# Side-chain replacements in a nanobody against a Streptomyces HPt domain-containing protein

The target is an HPt domain-containing protein from Streptomyces.

Target sequence: MPTTPVLNPQVVQELVDSLEAPFVIELVNTFLEDSPQLVDQIHQGIQDNETEQVHRAAHTLKSLSKTFGLEQLGPLCQELEKLSAHGELSEGTTSAAKDTETAYRHARQAMADLRQELAPVTAHSSRPRES

Starting nanobody, numbered sequentially rather than by an antibody scheme: QVQLVESGGGLVQAEGSLRLSCLVSGDLGGLYIMGWYRQAPGKQREFVARIGPRGLTEYADSVRGRFTISKDNSKKTLYLQMGSLQPEDTAVYYCRLYGNSGYWGQGTQVTVSS

All structures and effects on binding described here are computed, not measured.

## 1. G52L

The first variant places leucine at binder G52, a CDR2 glycine that only grazes target F23 and E26. G52L is predicted to weaken binding, so the starting sequence remains the working design. The variant cannot be placed reliably on the target, perhaps because a branched, nonpolar side chain fits poorly beside the E26 carboxylate.

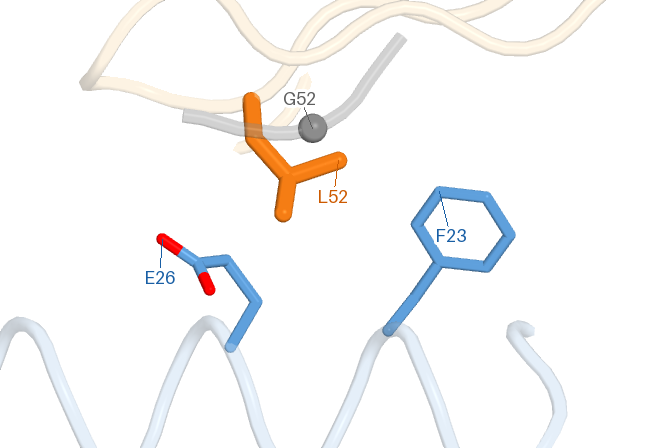
G52L is shown near target F23 and E26, with the old residue in gray, the new one in orange and target residues in blue. Each close-up shows one of several predicted models, with close polar atoms joined by dashes; the text goes by what most predictions agree on, which may be fewer bonds.

## 2. D27K and L31P

In CDR1, binder D27 lightly touches target H59, and binder L31 rests against target L64. Replacing them with lysine and proline leaves predicted binding about the same, and neither is kept. The lysine lies against target H59 and the proline meets target T30 and L64, so the added contact brings no evident net benefit.

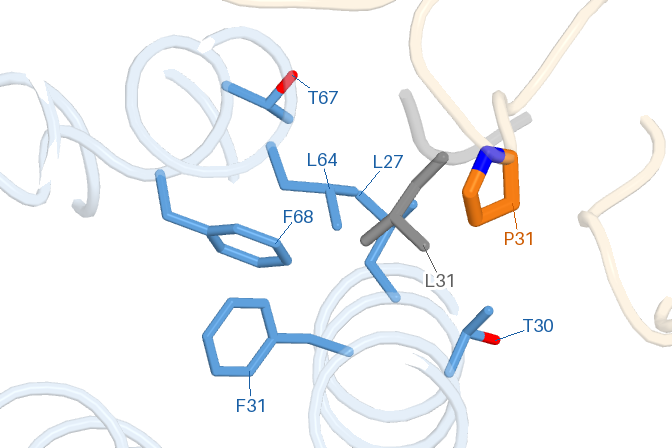
L31P is shown with target L27, T30, F31, L64, T67 and F68.

## 3. G52H and G99S

Two binder glycines gain side chains: G52, near target F23 and E26, and G99 in CDR3, which brushes target T67. The pair comes out level in the prediction and is set aside. The histidine contacts both target neighbours and hydrogen-bonds to E26, while the serine only skims target L15 and T67. That polar bond may explain why histidine is tolerated where leucine is not, although binder I33 loses target L19 and binder L56 loses target F23.

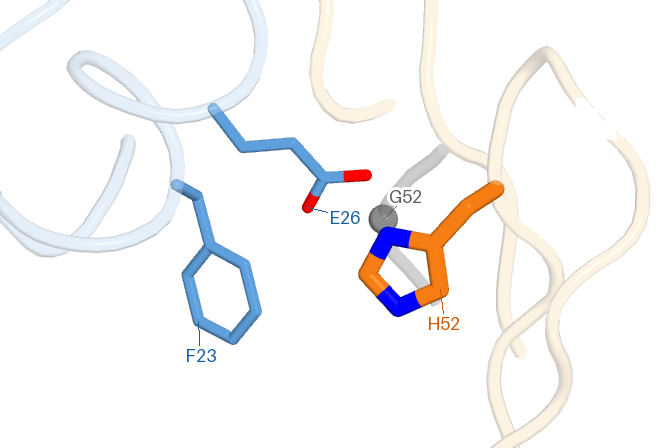
G52H is shown with target F23 and E26.

## 4. G52Y and E58D

Tyrosine replaces binder G52, and aspartate shortens binder E58, which touches target F23 and lies near the similarly charged target E20. This variant is expected to be a weaker binder and is dropped. No dependable binding arrangement emerges. The large tyrosine ring may crowd the interface, but the two replacements are not tested separately.

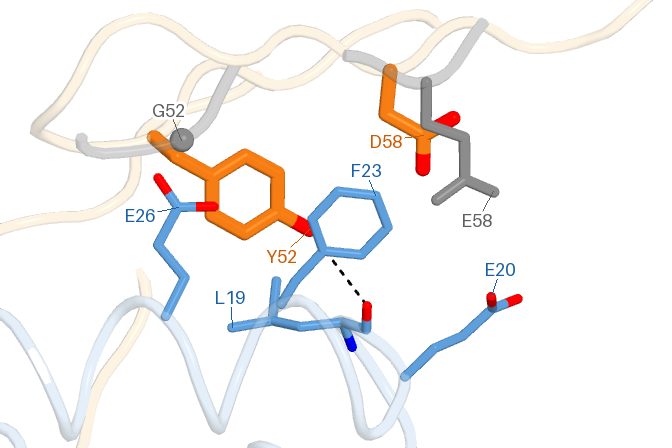
G52Y and E58D are shown with target L19, E20, F23 and E26.

## 5. G99H and N100K

Histidine replaces binder G99, at the edge of target T67, and lysine replaces binder N100, which contacts target V11. Predicted binding is essentially unchanged, and the working design stands. The histidine hardly engages T67 and the lysine finds no lasting partner, suggesting that the V11 contact matters little.

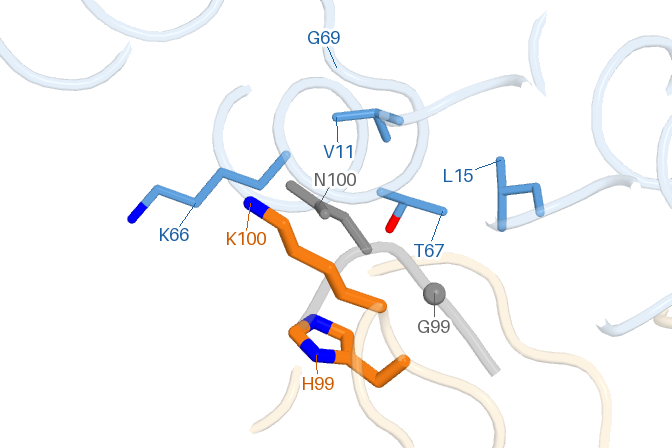
G99H and N100K are shown with target V11, L15, K66, T67 and G69.

## 6. I51Y and G99F

Aromatic rings replace binder I51 and G99, which make glancing contact with target F23 and T67, respectively. The prediction shows no clear difference, and neither replacement is retained. The phenylalanine reaches target K66, while the tyrosine makes no stable target contact. Extra bulk at binder position 99 again appears tolerated without being useful.

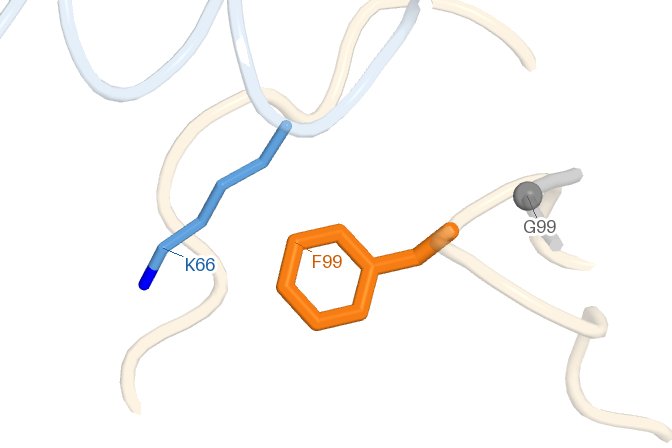
G99F is shown beside target K66, with the old binder laid onto the new pose.

## 7. Y98V

Binder Y98, a CDR3 residue lying against target L19, becomes the smaller valine. Y98V is predicted to strengthen binding greatly and enters the working design. Valine keeps the L19 contact, and new hydrogen bonds join binder R50 to the target L19 backbone and the binder G55 backbone to target E26. Removing the bulky ring probably lets CDR2 settle more closely while preserving a nonpolar partner for the target leucine.

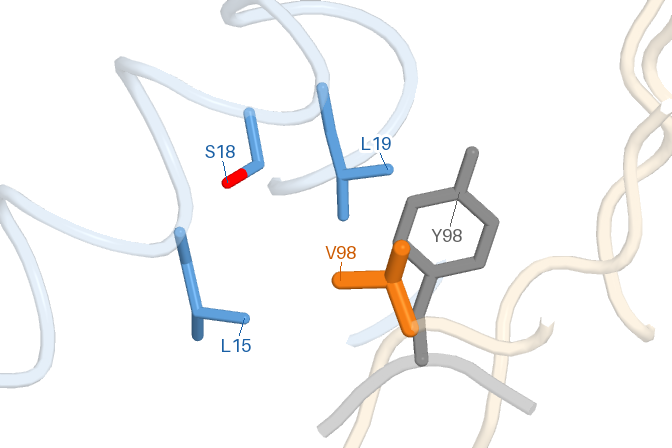
Y98V is shown with target L15, S18 and L19.

## 8. P53R and L56H

Arginine replaces binder P53, which sits against target E26, L27 and T30. Histidine replaces binder L56, which covers target P22, F23 and E26 and hydrogen-bonds to E26 through its backbone. The variant comes out far behind in the prediction and is discarded. Its placement is uncertain, but these polar side chains plausibly disrupt a close, largely nonpolar fit against the helix.

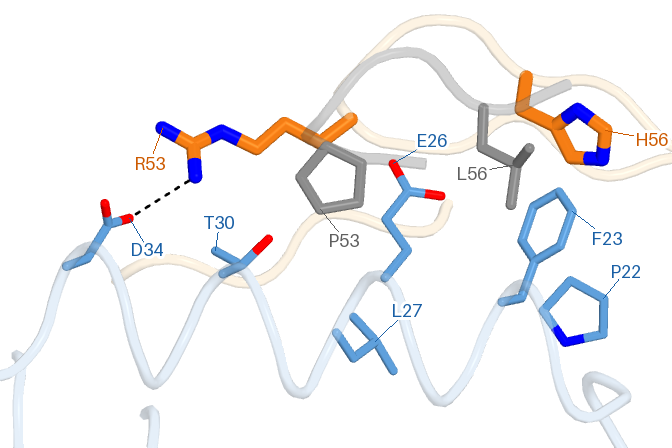
P53R and L56H are shown with target P22, F23, E26, L27, T30 and D34.

## 9. G29N and I33V

Binder G29, only loosely in touch with target T60, S63 and L64, becomes asparagine. Binder I33, against target L19, F23 and L27, becomes valine. Together they are predicted to improve binding, and both are carried forward. The asparagine lies against target S63 and L64 and hydrogen-bonds to S63, its backbone and T67. Valine retains the hydrophobic contacts, though binder L56 no longer packs against target E26. An amide suits this hydroxyl-rich patch and may contribute, but its effect is not isolated.

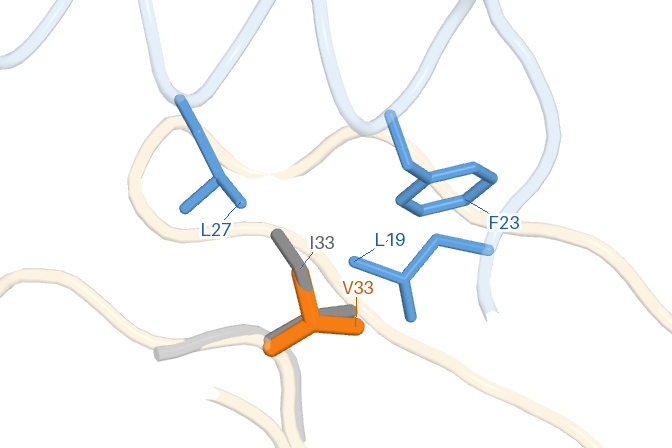
I33V is shown with target L19, F23 and L27.

## 10. L31F and G52L

Binder L31, now nestled among target L27, T30, F31, L64 and F68, becomes phenylalanine, and G52L returns beside target F23 and E26. The result is expected to be a much weaker binder and is not kept. No trustworthy pose is found. G52L is already unfavorable alone in variant 1, so overfilling by the phenylalanine remains only a possibility.

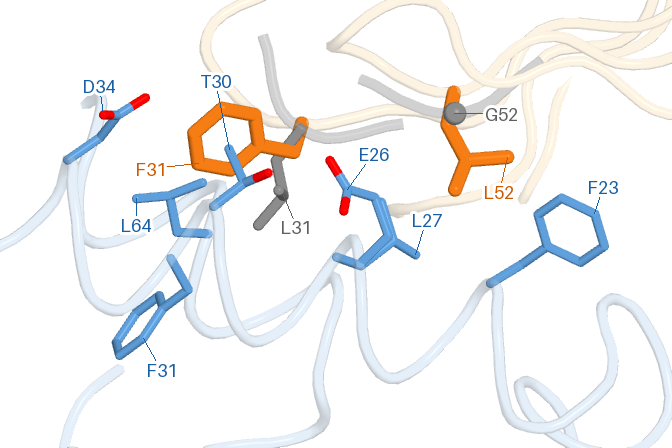
L31F and G52L are shown with target F23, E26, L27, T30, F31 and L64.

## 11. D27E and L56F

Glutamate lengthens binder D27, which now hydrogen-bonds to target H59, and phenylalanine enlarges binder L56, beside target P22 and F23. The pair is predicted to impair binding, leaving the working design unchanged. The glutamate loses H59, and the phenylalanine meets target F23, E26 and P128 but not P22. Binder N29 also loses a hydrogen bond to target S63 and its packing there and at L64, suggesting a loosened CDR1.

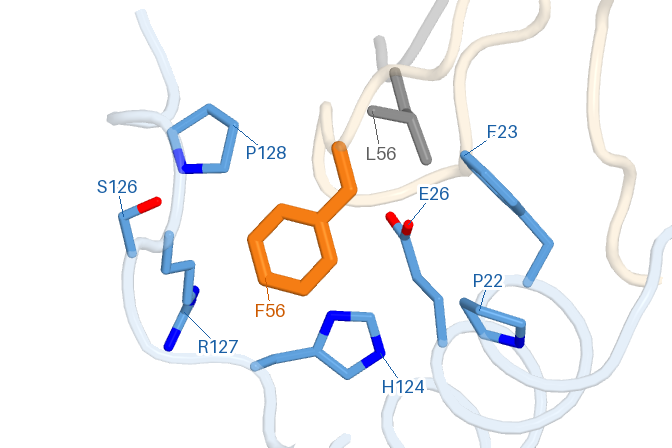
L56F is shown with target residues including P22, F23, E26 and P128.

## 12. Y32R

Arginine replaces binder Y32, which has only marginal contact with target L27. Y32R is predicted to weaken binding sharply and is rejected. The arginine touches L27 just as faintly, but neighbouring binder L31 loses target L27 and F68. The tyrosine may therefore act indirectly, supporting the shape of CDR1.

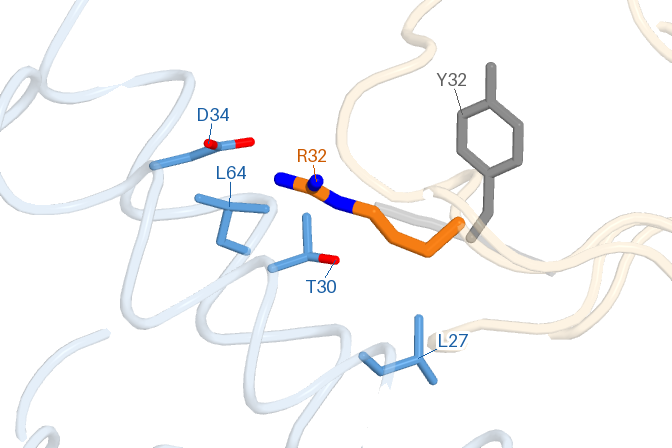
Y32R is shown with target L27, T30, D34 and L64.

## 13. Y32H and L56F

Binder Y32, close to target L27, becomes histidine, while L56F is repeated beside target P22 and F23. This combination comes out far behind in the prediction and is dropped. The histidine has no steady partner, and the phenylalanine contacts target F23 and E26. Binder N29 loses a hydrogen bond to target S63 and contact with L64, and binder P53 loses target E26. Both loops seem disturbed, though either replacement could be responsible.

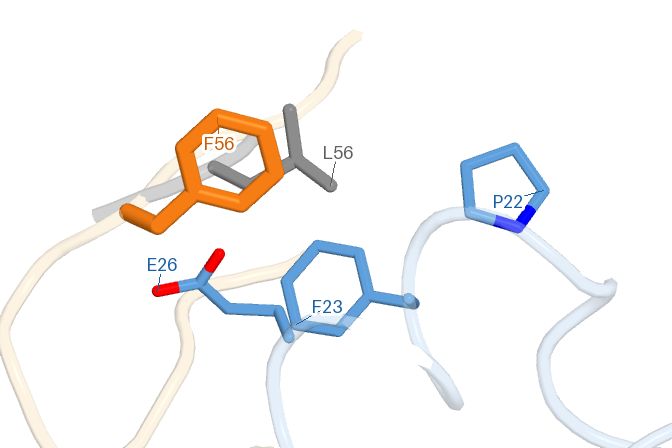
L56F is shown with target P22, F23 and E26.

## 14. M34L and E58D

Leucine replaces binder M34, which has no consistent target contact, and aspartate replaces binder E58, against target F23. The variant is expected to be a stronger binder and becomes the working design. The contacts do not explain why: the leucine stays off the target, and the aspartate keeps F23 while lying near the negative charge of target E20. The result does point to G52Y as the likelier liability in variant 4.

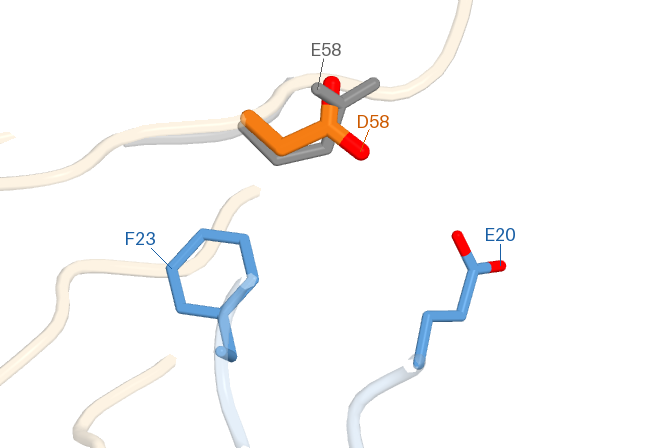
E58D is shown with target E20 and F23.

## 15. Y32T and N100A

Threonine replaces binder Y32 near target L27. Alanine replaces binder N100, which now rests on target K66 and T67 and hydrogen-bonds to T67 through its backbone. These replacements are predicted to impair binding and are not adopted. The threonine still grazes L27, while the alanine keeps only its packing against T67. Lost CDR3 contacts or poorer support for CDR1 could each account for this.

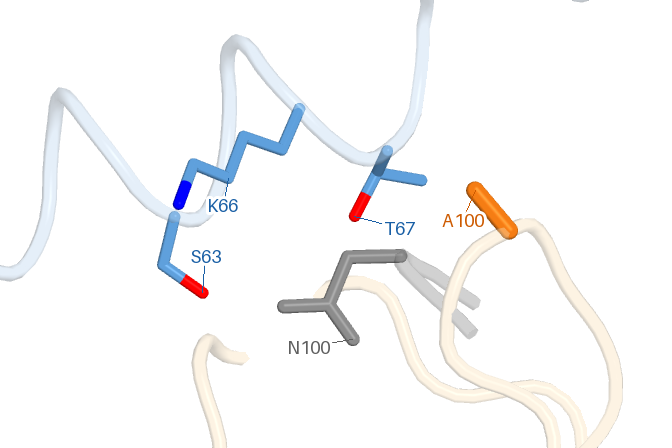
N100A is shown with target S63, K66 and T67.

## 16. R54L and N100A

Binder R54, which lies along target E26 and T30 with its backbone bonded to E26, becomes leucine, and N100A recurs beside target K66 and T67. A much weaker binder is expected, so the working design stays. The nanobody shifts, bringing the leucine against target T30 and L64 and the alanine near target V11 and E14. Binder L31 and P53 gain contacts around target T67, but binder D27 and N29 lose their hydrogen bonds to target H59 and S63. The leucine may draw CDR2 toward nonpolar surface at the expense of these anchors.

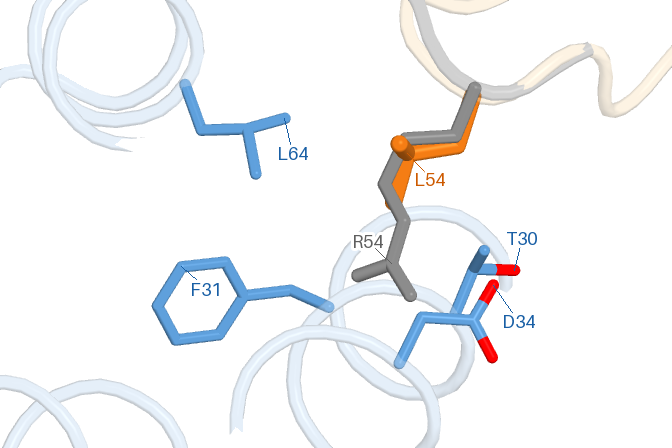
R54L is shown with target T30, F31, D34 and L64, with the old binder laid onto the new pose.

## 17. N100Q and S101G

Glutamine extends binder N100, beside target K66 and T67, and glycine replaces binder S101, which has no regular target partner. The pair comes out ahead in the prediction and is kept. The glutamine only brushes target S63 and T67 and the glycine remains unengaged, but the binder G99 backbone now hydrogen-bonds to T67. A rearrangement of CDR3, to which either replacement might contribute, is a plausible cause.

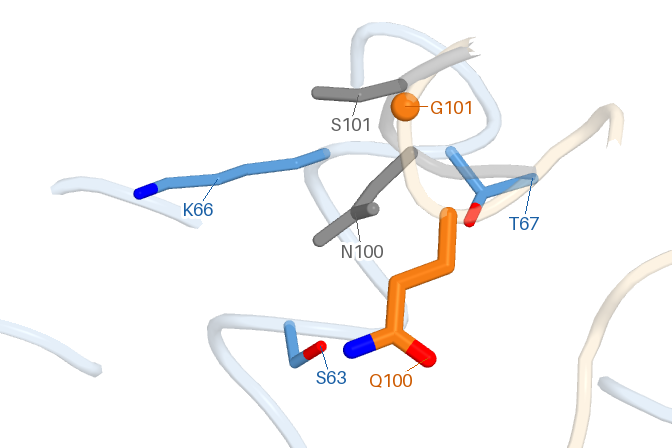
N100Q and S101G are shown with target S63, K66 and T67.

## 18. P53H

Histidine replaces binder P53, which fits against target E26, L27 and T30. P53H is predicted to weaken binding and is left out. The histidine trades that packing for a hydrogen bond from its backbone to E26. Other contacts rearrange: binder R54 gains a hydrogen bond to target T30, while binder N29 loses one to target S63 and its contact with L64. As in variant 8, the compact, rigid proline seems a better fit than a larger polar residue.

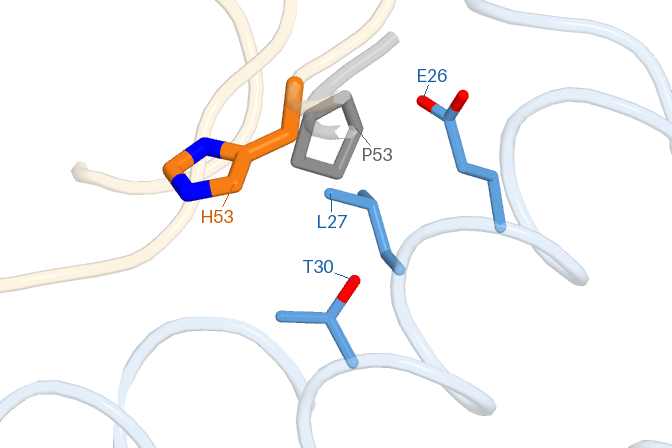
P53H is shown with target E26, L27 and T30.

## The final design and what the predictions favor

The best design combines G29N, I33V, M34L, E58D, Y98V, N100Q and S101G. It is expected to be a much stronger binder than the starting nanobody, and its interface is modelled with confidence.

Final sequence: QVQLVESGGGLVQAEGSLRLSCLVSGDLNGLYVLGWYRQAPGKQREFVARIGPRGLTDYADSVRGRFTISKDNSKKTLYLQMGSLQPEDTAVYYCRLVGQGGYWGQGTQVTVSS

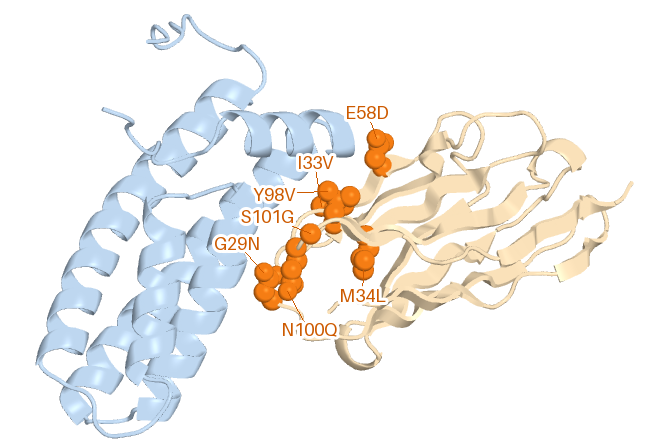
The final complex is shown with the target in pale blue, the binder in pale orange and side chains that differ from the start as orange spheres.

The predictions favor modestly sized nonpolar side chains against the target's helices. Binder L31 sits among target L27, F31, L64 and F68, while binder V33, P53, L56 and V98 cover the surface formed by target L19, P22, F23, L27 and T30. Valine in place of tyrosine at binder position 98 is the only gain traced to a single replacement.

Around this core, they favor well-placed polar groups. Binder D27 bonds to target H59, binder N29 to target S63, and binder R50 to the backbone of target S18 and L19, while binder R54 forms a salt bridge with target E33. The binder's backbone also engages target E26 from positions 54 to 56 and target T67 from G99.

The predictions argue for keeping binder Y32, despite its scant contact, and P53, and for avoiding leucine at position 52. Less certainly, because they appear only in pairs, D27E, L31F, G52Y, R54L, L56F, L56H and N100A are also disfavored.